# Reading a Protein Surface: A Minibinder on the Ferric Uptake Regulation Protein

The target is the ferric uptake regulation protein of an alphaproteobacterium, one of a family of iron-responsive gene regulators. The chain shown may be only one domain of it.

Target sequence: MTDIIREKFEKAQIRVTPQRALIVETIMESSDHPDADLIYRRAIQKDSSVSVATTYRTLNLLEEAGILRKLNMQDGKVRYEIEREDHNHLVDVENERIHEFKDERLGALMREIVGNMGYDVESFRVEVVGKKRGNTECGCIQIKVY

The surface of interest combines helices, strands and a loop. Its helices offer small and greasy residues (Ala36, Val52, Ala53, Leu59), aromatic Tyr40 and Tyr56, and polar or charged Asp37, Arg57, Asn60, Glu63 and Glu64. Strand residues Lys70, Lys77, Val78 and Tyr80 lie alongside, with Asp75 and Gly76 in a loop.

The binder is a minibinder of 78 residues, built from four helices.

Starting design: SDLIEALQKKAGKDFDRVLKLIFKNGFEEEFNKLFNELEQKVAEIEDPKIKEKFLKFALKKLKKIEKKVKKEVKKRKQ

This is the structural model for those sequences.
Amino acid sequence: MTDIIREKFEKAQIRVTPQRALIVETIMESSDHPDADLIYRRAIQKDSSVSVATTYRTLNLLEEAGILRKLNMQDGKVRYEIEREDHNHLVDVENERIHEFKDERLGALMREIVGNMGYDVESFRVEVVGKKRGNTECGCIQIKVY
Amino acid sequence: SDLIEALQKKAGKDFDRVLKLIFKNGFEEEFNKLFNELEQKVAEIEDPKIKEKFLKFALKKLKKIEKKVKKEVKKRKQ
């Protein structure tokens, strides 16, 4: 578990327990945006004493503290990831995929727009809903700024 | 938490089933509100007999959420 995440635990006044650390590490090792059940199944492979209740309660605690982020899929499924500042999503609803992207131009634009309003950007997140382009079709993309 | 361990001991498989159903179907916020209230109340109980009755009450409340989830799931299936 990284020093940055330990600092987030301290700021949120959340005690770091072995099982809470294990759940965080399980999510950090996952690149597939797992749901709660998949996180539990992976966690018990590392420590068989972890319960469903502890896992699910910990996920909510960490999400409320800003350590985790919920990804609400249109199919009603909820997935999880570690909260990161430079982590934007392209949601392909048709193929049920989430792509991650990062581009310095996006941050630069946000700082310019917000700066002209008299503010400094503390953080931002962009979620784009997109349709995979065929040979000649232009996809329709909706942008949500959080 | 002491409440999680007590419920696991009293009705572990039922508790796990209810939790999985709640989180699979997006009812975690309602669960968390209820569970936070239950944790605060159980911390005030010192008498083991009263605590046991409280655990039965807590399990009954969780089963009410389970019923709400099952009703909502039926509506989604049409």

How this design sits on the target is uncertain: its predicted placement is not confident, so no contact can be assigned to it. Each mutant below is compared with the working design, the best found so far. Structures and rankings alike are computed: a structure prediction model's view of the interface, not a laboratory assay, decides which mutant ranks higher.

## 1. Phe15Arg

The first mutant carries one replacement in binder helix 2, Phe15Arg. It ranks worse than the starting design, which remains the working design. A large aromatic side chain gives way to a long, positively charged one. Neither version has a reliable placement, so contacts cannot explain the result; the loss of a greasy surface may contribute.

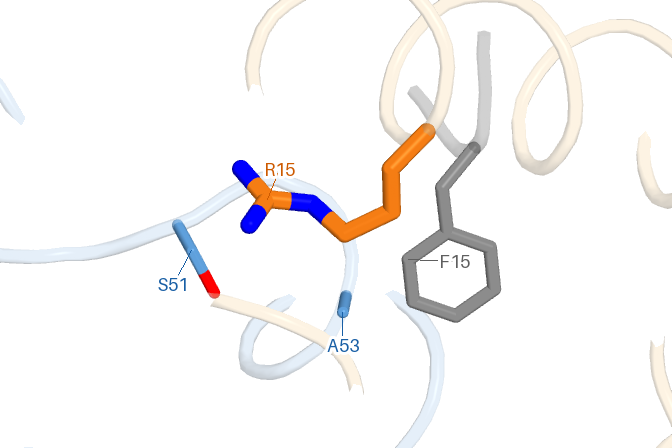
Close-up of Phe15Arg, with the old side chain gray, the new one orange, and target residues Ser51 and Ala53 blue. Each close-up shows one of several predicted models, with close polar atoms joined by dashes; the discussion ignores those that don't recur across predictions.

## 2. Asp16Tyr and Asn36Trp

Two replacements come together: Asp16Tyr in helix 2 and Asn36Trp in helix 3. Predicted affinity decreases, and the working design is unchanged. Both edits exchange a compact polar residue for a bulky aromatic one. Extra aromatic surface is evidently not enough to help here, but without a dependable pose before or after, the contacts offer no reason, and the two effects cannot be separated.

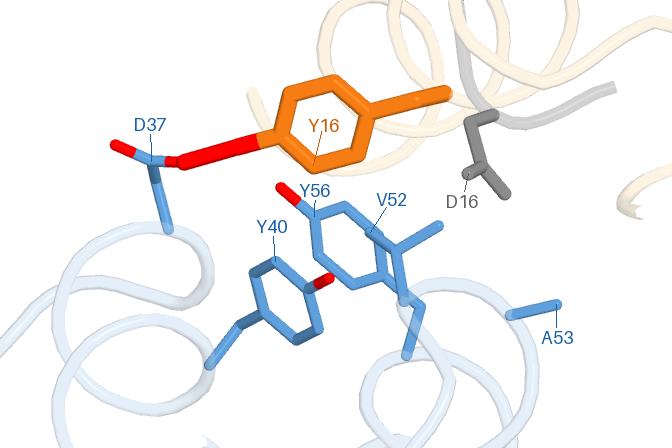
Close-up of Asp16Tyr, with target residues Asp37, Tyr40, Val52, Ala53 and Tyr56.

## 3. Phe15Asp, Leu19Glu, Phe35Asn and Asn36His

This mutant combines Phe15Asp and Leu19Glu in helix 2 with Phe35Asn and Asn36His in helix 3. It is expected to be a weaker binder, and the working design stays in place. Three hydrophobic side chains become polar or acidic, which probably costs the binder greasy surface. That remains an inference, since the placement is still unclear and no single replacement can be blamed.

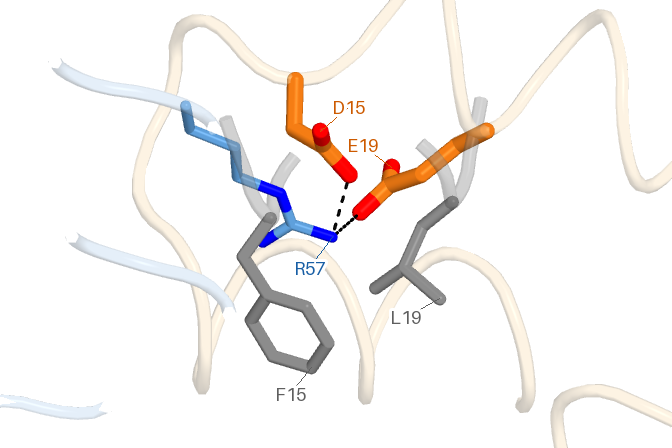
Close-up of Leu19Glu and Phe15Asp, with the old binder laid onto the new pose and target residue Arg57 shown.

## 4. Phe15Lys

Here Phe15Lys is the only replacement. The mutant ranks worse, so the starting design is still the working design. Lysine, like arginine at this position, brings a positive charge in place of an aromatic ring. The two single edits agree, which suggests that position 15 favors a hydrophobic residue over a basic one, although neither pose is firm enough to show why.

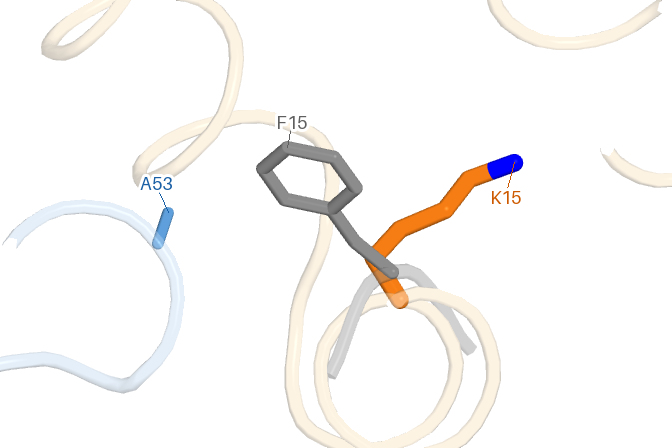
Close-up of Phe15Lys beside target residue Ala53.

## 5. Asn32Arg and Glu66Lys

The replacements are Asn32Arg in helix 3 and Glu66Lys in helix 4. Predicted affinity increases, and this mutant becomes the working design. Contacts can now be read: Arg32 lies against the target's Tyr56 and Lys70 and hydrogen-bonds to Asn60 and Tyr80. Its charge also sits near that of Lys70, an unfavorable pairing. Lys66 has no lasting contact with the target. Arginine's longer, more polar reach may help, but the pair was not tested separately.

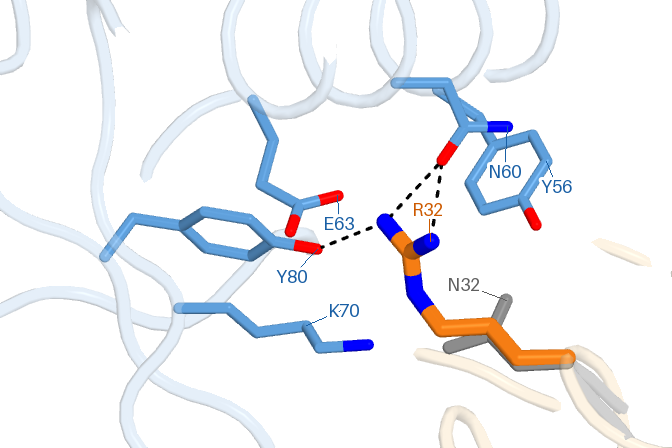
Close-up of Asn32Arg, with the old binder laid onto the new pose and target residues Tyr56, Asn60, Glu63, Lys70 and Tyr80.

## 6. Lys24Leu

One replacement in helix 2, Lys24Leu, defines this mutant. It is expected to be a stronger binder and takes over as the working design. Lys24 makes only slight contact with the target's Asp37, whereas Leu24 nestles against it. The whole binder also shifts: Ile4 moves from Tyr56 to Ala53, and Phe23 reaches Asn60, while Glu5 leaves Arg57 and Leu19 leaves Val52. Lys20 now comes near Arg41, a like charge. Leucine beside an aspartate is not an obvious match, so the gain may owe more to the shift than to the new side chain.

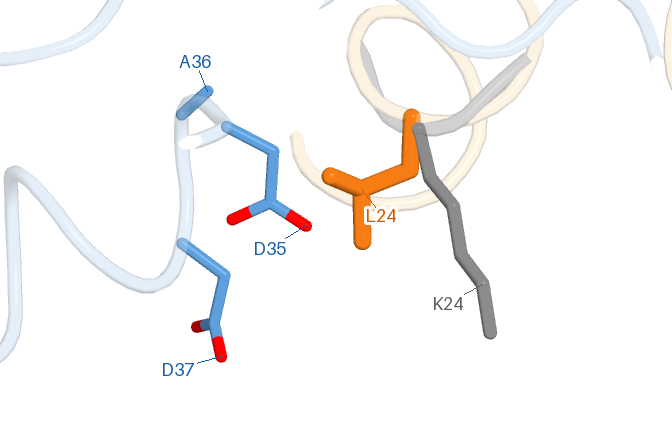
Close-up of Lys24Leu, with the old binder laid onto the new pose and target residues Asp35, Ala36 and Asp37.

## 7. Phe15Ile, Phe23Leu, Glu29Val and Phe35Gln

Four replacements are made: Phe15Ile and Phe23Leu in helix 2, Glu29Val and Phe35Gln in helix 3. The mutant ranks far worse, and the working design is retained. In that design Phe15 rests on Ala53, Phe23 on Ala36, Tyr56 and Asn60, and Phe35 on Arg57; Glu29 forms a salt bridge with Lys70 despite the nearby negative charge of Glu63. The mutant has no trustworthy placement. Losing three aromatic rings and a charge partner for Lys70 is a plausible cause, with the shares unknown.

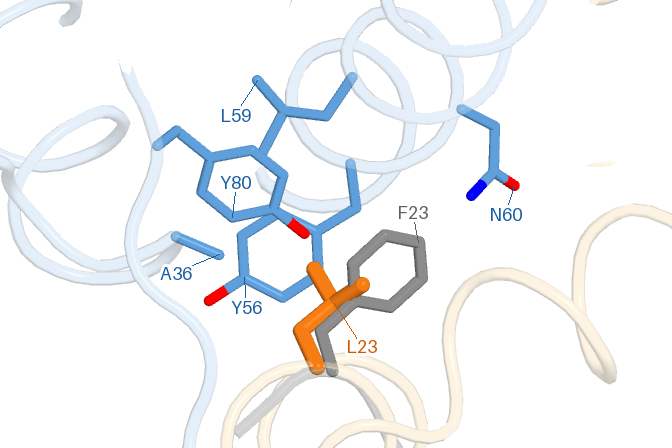
Close-up of Phe23Leu, with the variant laid onto the earlier design's pose and target residues Ala36, Tyr56, Leu59, Asn60 and Tyr80.

## 8. Arg32Asn and Asn36Asp

Both replacements, Arg32Asn and Asn36Asp, fall in helix 3. Predicted affinity drops sharply, leaving the working design as it was. After the earlier shift, Arg32 contacts Asn60 and Glu64 and pairs its charge with Glu64, while Asn36 hydrogen-bonds to Arg57. The mutant's placement is too uncertain to show what replaces these contacts. Neutral Asn32 cannot form the salt bridge, which probably matters, though Asp36 changes at the same time.

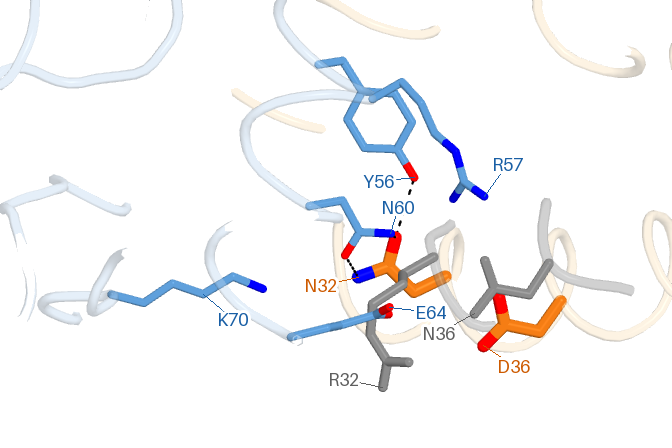
Close-up of Arg32Asn and Asn36Asp, with target residues Tyr56, Arg57, Asn60, Glu64 and Lys70.

## 9. Lys20Arg and Glu29Asp

This pair keeps the charge at each position: Lys20Arg in helix 2 and Glu29Asp in helix 3. The mutant ranks better and becomes the working design. Arg20 keeps the salt bridge to Asp37 and the packing on Val52 and Tyr56, but no longer sits close to Arg41. Asp29 retains both the salt bridge to Lys70 and the awkward nearness to Glu63. Relief from the like charge of Arg41 may account for some of the gain; the contacts at position 29 show no difference.

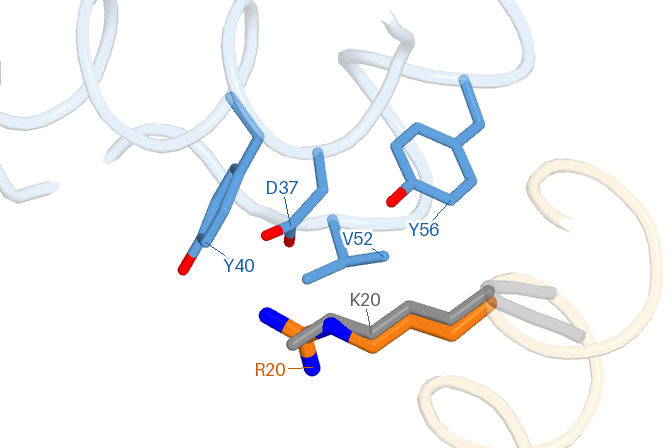
Close-up of Lys20Arg, with target residues Asp37, Tyr40, Val52 and Tyr56.

## 10. Gln8Asn and Gly26Val

The replacements are Gln8Asn in helix 1 and Gly26Val in the loop between helices 2 and 3. This mutant is expected to be a much weaker binder, and the working design stands. There, Gln8 hydrogen-bonds to the target's Ser51, and Gly26 joins Gly76 through a bond between the two backbones. Neither can be traced confidently in the mutant. Valine's added bulk may disturb that close backbone meeting, but the shorter Asn8 could also contribute.

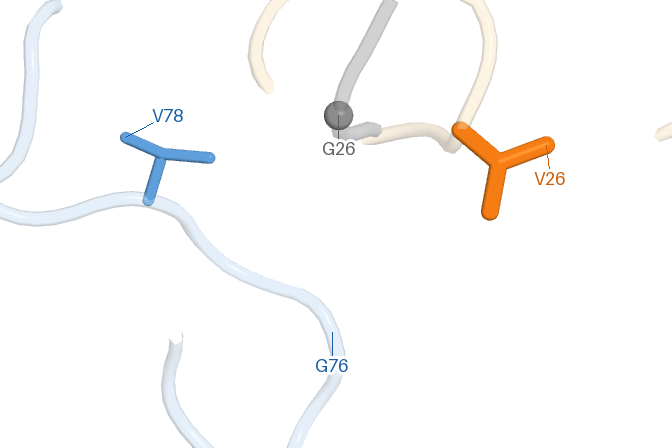
Close-up of Gly26Val, with target residues Gly76 and Val78.

## 11. Phe31Ile

Phe31Ile, in helix 3, is a single replacement. Predicted affinity falls by a large margin, so the working design does not change. Phe31 has only light contact with the target's Arg57 and Asn60, and the mutant's pose is unreliable. The change from an aromatic to a smaller aliphatic side chain is clearly unfavorable in the prediction, yet such slight contacts do not explain an effect of this size.

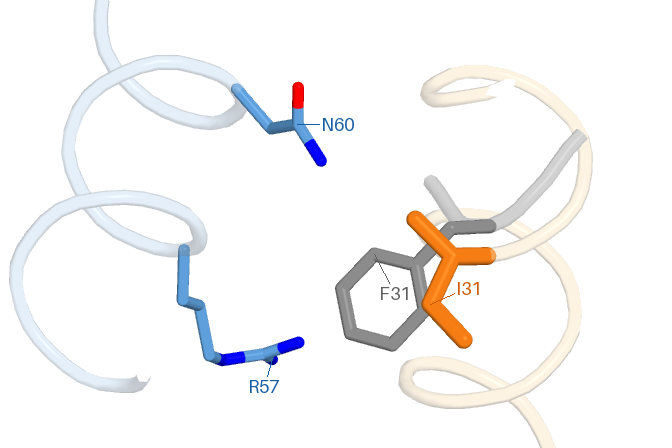
Close-up of Phe31Ile, with target residues Arg57 and Asn60.

## 12. Arg32Phe and Arg76Ala

Two arginines are replaced: Arg32Phe in helix 3 and Arg76Ala in helix 4. The mutant ranks far worse and is not carried forward. Arg32 in the working design touches Asn60 and Glu64 and forms a salt bridge with the latter; the Arg76 side chain hydrogen-bonds to the backbone of Asp75. Phenylalanine has no charge to offer Glu64, and alanine's side chain cannot hydrogen-bond. Either loss could matter, and the mutant has no clear pose to apportion them.

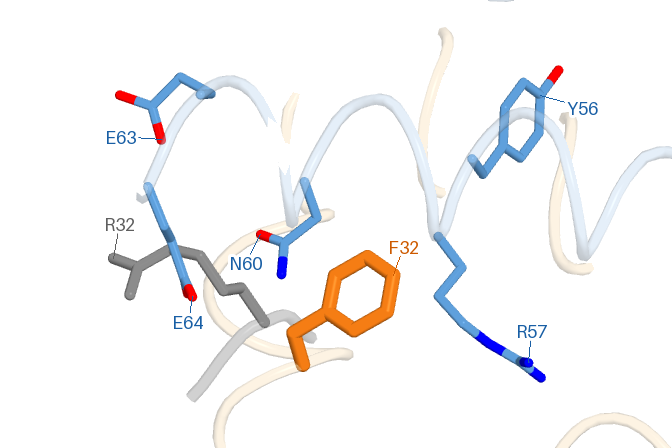
Close-up of Arg32Phe, with target residues Tyr56, Arg57, Asn60, Glu63 and Glu64.

## 13. Gly26Ala and Glu28Lys

Gly26Ala alters the loop and Glu28Lys the start of helix 3. A steep fall in predicted affinity follows, and the working design holds its place. Before the change, Gly26 makes its backbone bond with Gly76. Glu28 bonds to Asn60 through its own backbone, lies against Lys70 and Val78, and forms a salt bridge with Lys70. Lysine at 28 would put like charge near Lys70, a likely penalty, though the mutant's uncertain placement and the loop edit prevent a firm assignment.

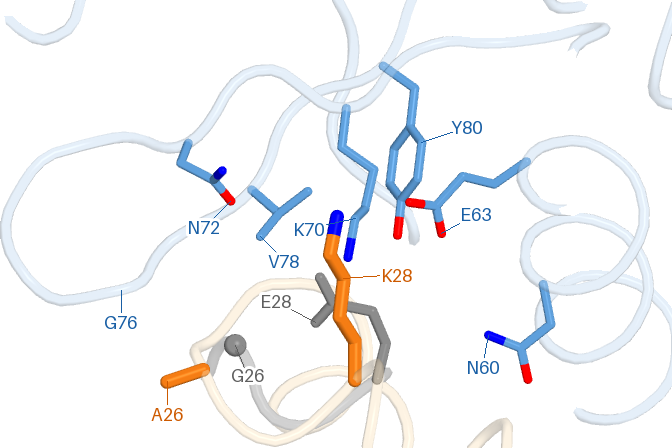
Close-up of Glu28Lys and Gly26Ala, with the variant laid onto the earlier design's pose and target residues Asn60, Glu63, Lys70, Asn72, Gly76, Val78 and Tyr80.

## 14. Phe23Tyr and Arg32Gln

This mutant joins Phe23Tyr in helix 2 to Arg32Gln in helix 3. It ranks far worse, and the working design persists. This time the contacts are visible. Tyr23 gains hydrogen bonds to Asn60 and to the backbone of Tyr56 but gives up Ala36. Gln32 still touches Asn60 but loses Glu64 entirely. Glu28's backbone bond to Asn60 and Asn36's bond to Glu64 also vanish. The new hydrogen bonds do not compensate, perhaps because an uncharged residue at 32 cannot pair with Glu64.

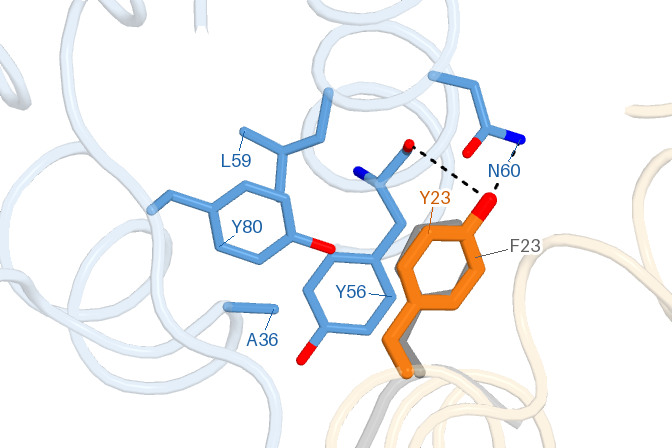
Close-up of Phe23Tyr, with target residues Ala36, Tyr56, Leu59, Asn60 and Tyr80.

## 15. Phe15Glu and Arg76Lys

Phe15Glu in helix 2 accompanies Arg76Lys in helix 4. The mutant is predicted to bind far more weakly, so the working design is kept. Phe15 had rested on Ala53, and Arg76 had hydrogen-bonded to the backbone of Asp75; neither contact can be followed with confidence afterwards. An acidic side chain is a poor match for small, nonpolar Ala53, which may explain part of the loss. Lys76 keeps the positive charge, and its own effect remains unknown.

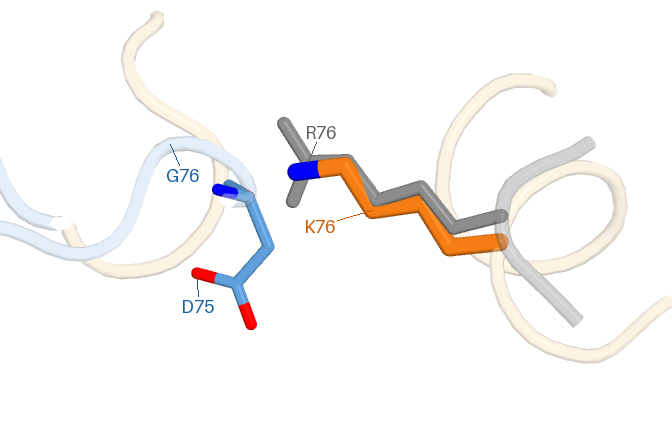
Close-up of Arg76Lys, with the variant laid onto the earlier design's pose and target residues Asp75 and Gly76.

## 16. Arg20Asp, Leu24Glu, Phe31Tyr and Arg32Ser

Helix 2 receives Arg20Asp and Leu24Glu; helix 3 receives Phe31Tyr and Arg32Ser. The mutant ranks far below the working design, which continues unchanged. In the working design Arg20 pairs with Asp37 and packs on Val52 and Tyr56, Leu24 also meets Asp37, Phe31 grazes Arg57 and Asn60, and Arg32 pairs with Glu64. Placing two acids near Asp37 probably causes repulsion, but the pose is unclear and four edits share the result.

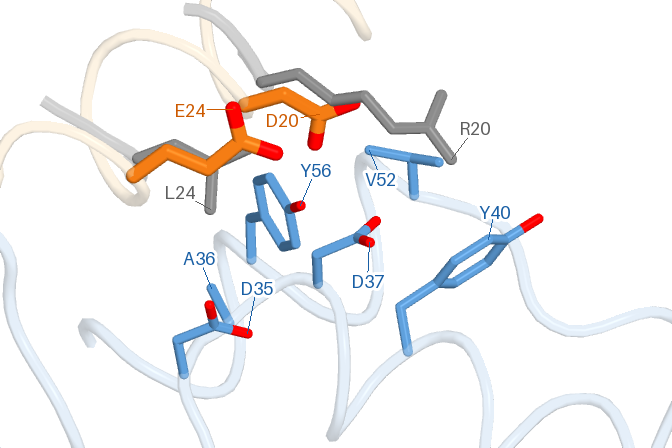
Close-up of Arg20Asp and Leu24Glu, with the variant laid onto the earlier design's pose and target residues Asp35, Ala36, Asp37, Tyr40, Val52 and Tyr56.

## 17. Ile4Leu, Gln8Glu, Leu24Lys and Glu28Gln

Four replacements span three helices: Ile4Leu and Gln8Glu in helix 1, Leu24Lys in helix 2, and Glu28Gln in helix 3. Predicted affinity increases, and the mutant becomes the working design. Leu4 keeps Ile4's contacts with Ala53 and Arg57. Glu8 trades the bond to Ser51 for packing on Ala53. Lys24, the original residue restored, only brushes Gly76 and Lys77. Gln28 gives up Lys70 and Asn60, stays on Val78 and hydrogen-bonds to Tyr80. Elsewhere, Phe23 exchanges Asn60 for Leu59, and Leu19 and Arg20 leave Tyr56. Polar Gln28 may suit Tyr80, but the gain belongs to the set.

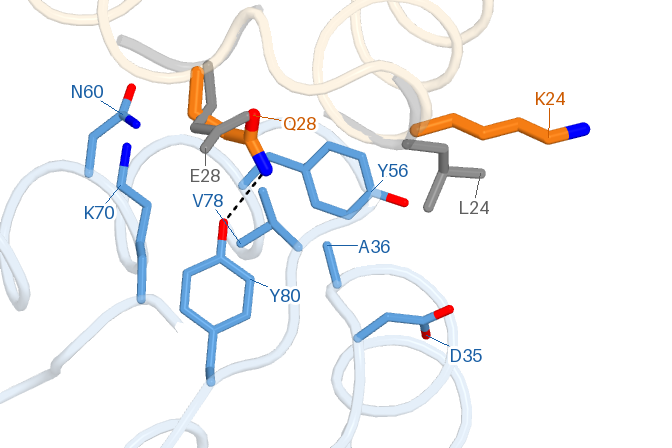
Close-up of Glu28Gln and Leu24Lys, with target residues Asp35, Ala36, Tyr56, Asn60, Lys70, Val78 and Tyr80.

## 18. Phe23Asp and Asp29Tyr

The replacements are Phe23Asp in helix 2 and Asp29Tyr in helix 3. This mutant is expected to be a far weaker binder, and the working design remains. Phe23 had covered Ala36, Tyr56 and Leu59, while Asp29 had paired with Lys70 beside Glu63. The mutant has no dependable placement. A charged residue is ill suited to the largely nonpolar patch under Phe23, and Tyr29 lacks the acid's charge for Lys70; both may contribute.

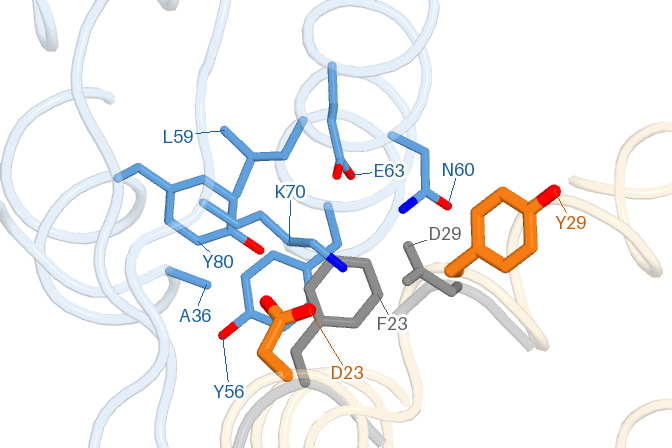
Close-up of Phe23Asp and Asp29Tyr, with the variant laid onto the earlier design's pose and target residues Ala36, Tyr56, Leu59, Asn60, Glu63, Lys70 and Tyr80.

## 19. Phe35Met and Ile50Glu

Phe35Met in helix 3 is paired with Ile50Glu in helix 4. The mutant ranks far worse, and the working design is not displaced. Phe35 packs on Arg57, but Met35 makes no lasting contact. Position 50 has none before or after. Leu19 gains Val52 and Tyr56, and Arg20 regains Tyr56, yet Phe15 leaves Ala53, Phe23 leaves Leu59, and Asn36 loses its bond to Arg57. Loss of the aromatic ring beside Arg57 may matter, though the contacts leave any effect of Glu50 unexplained.

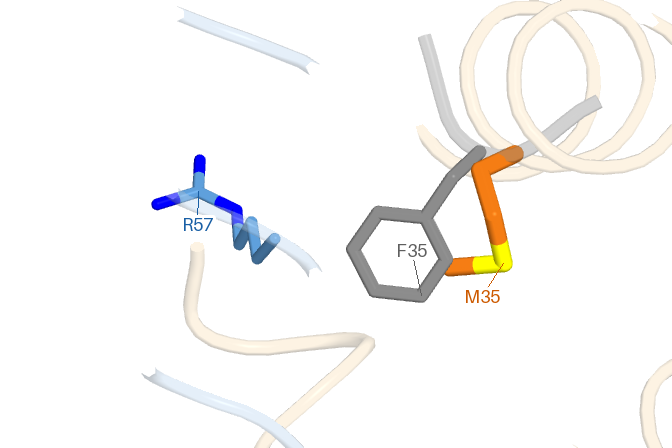
Close-up of Phe35Met beside target residue Arg57.

## The final design

The best design overall is the mutant carrying Ile4Leu, Gln8Glu, Leu24Lys and Glu28Gln on top of the earlier retained replacements. It ranks far better than the starting design, and its predicted interface is confident.

Final design: SDLLEALEKKAGKDFDRVLRLIFKNGFQDEFRKLFNELEQKVAEIEDPKIKEKFLKFALKKLKKIKKKVKKEVKKRKQ

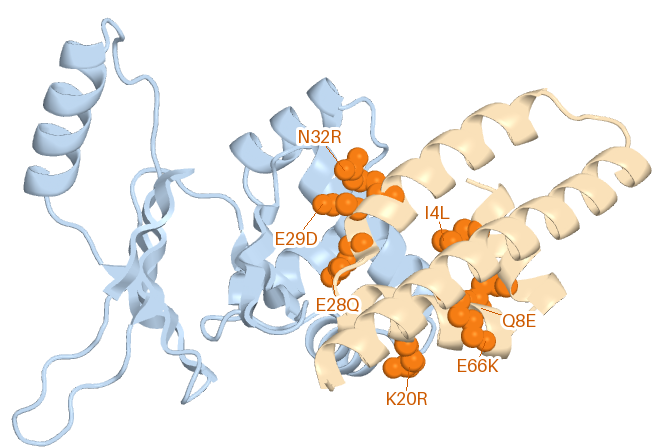
The whole final complex, with the target pale blue, the binder pale orange, and side chains that differ from the start shown as orange spheres.

## What this target wants from a binder

The predictions favor a hydrophobic core from helices 1 and 2. Leu4, Phe15 and Leu19 gather on the target's Ala53, while Phe23 covers Ala36, Tyr56 and Leu59. Position 15 has the clearest support: arginine and lysine each rank worse as single replacements, and the mutants containing aspartate, isoleucine or glutamate there also rank worse. At position 23, leucine, tyrosine and aspartate all appear in much weaker mutants, but always alongside other edits.

Around that core, charge should complement the target. A basic residue at 20 suits Asp37, and an acid at 29 suits Lys70. Arginine is the favored choice at 32, near Asn60 and Glu64; asparagine, phenylalanine, glutamine and serine all appear there in much weaker mutants, though never alone. Position 28 seems to accept glutamate or glutamine, whereas the mutant with lysine falls sharply.

Helix 3 also favors phenylalanine at 35 against Arg57, and asparagine at 36, which hydrogen-bonds to Arg57 and Glu64. Phe31 is worth keeping, since isoleucine alone is strongly unfavorable, even if the contacts do not say why. At the edge, Gly26 and Arg76 meet Gly76 and Asp75, and every mutant altering either one ranks far worse, always with a second edit present. Position 24 is more permissive: leucine and lysine both occur in improved designs.

What to avoid, then, is charge on the greasy patch, like charge beside Asp37 or Lys70, and bulk at the Gly26 turn. Added hydrogen bonds are no guarantee of a gain, as the mutant with Tyr23 shows. These are preferences of a prediction, and only experiment can show whether any of these designs binds.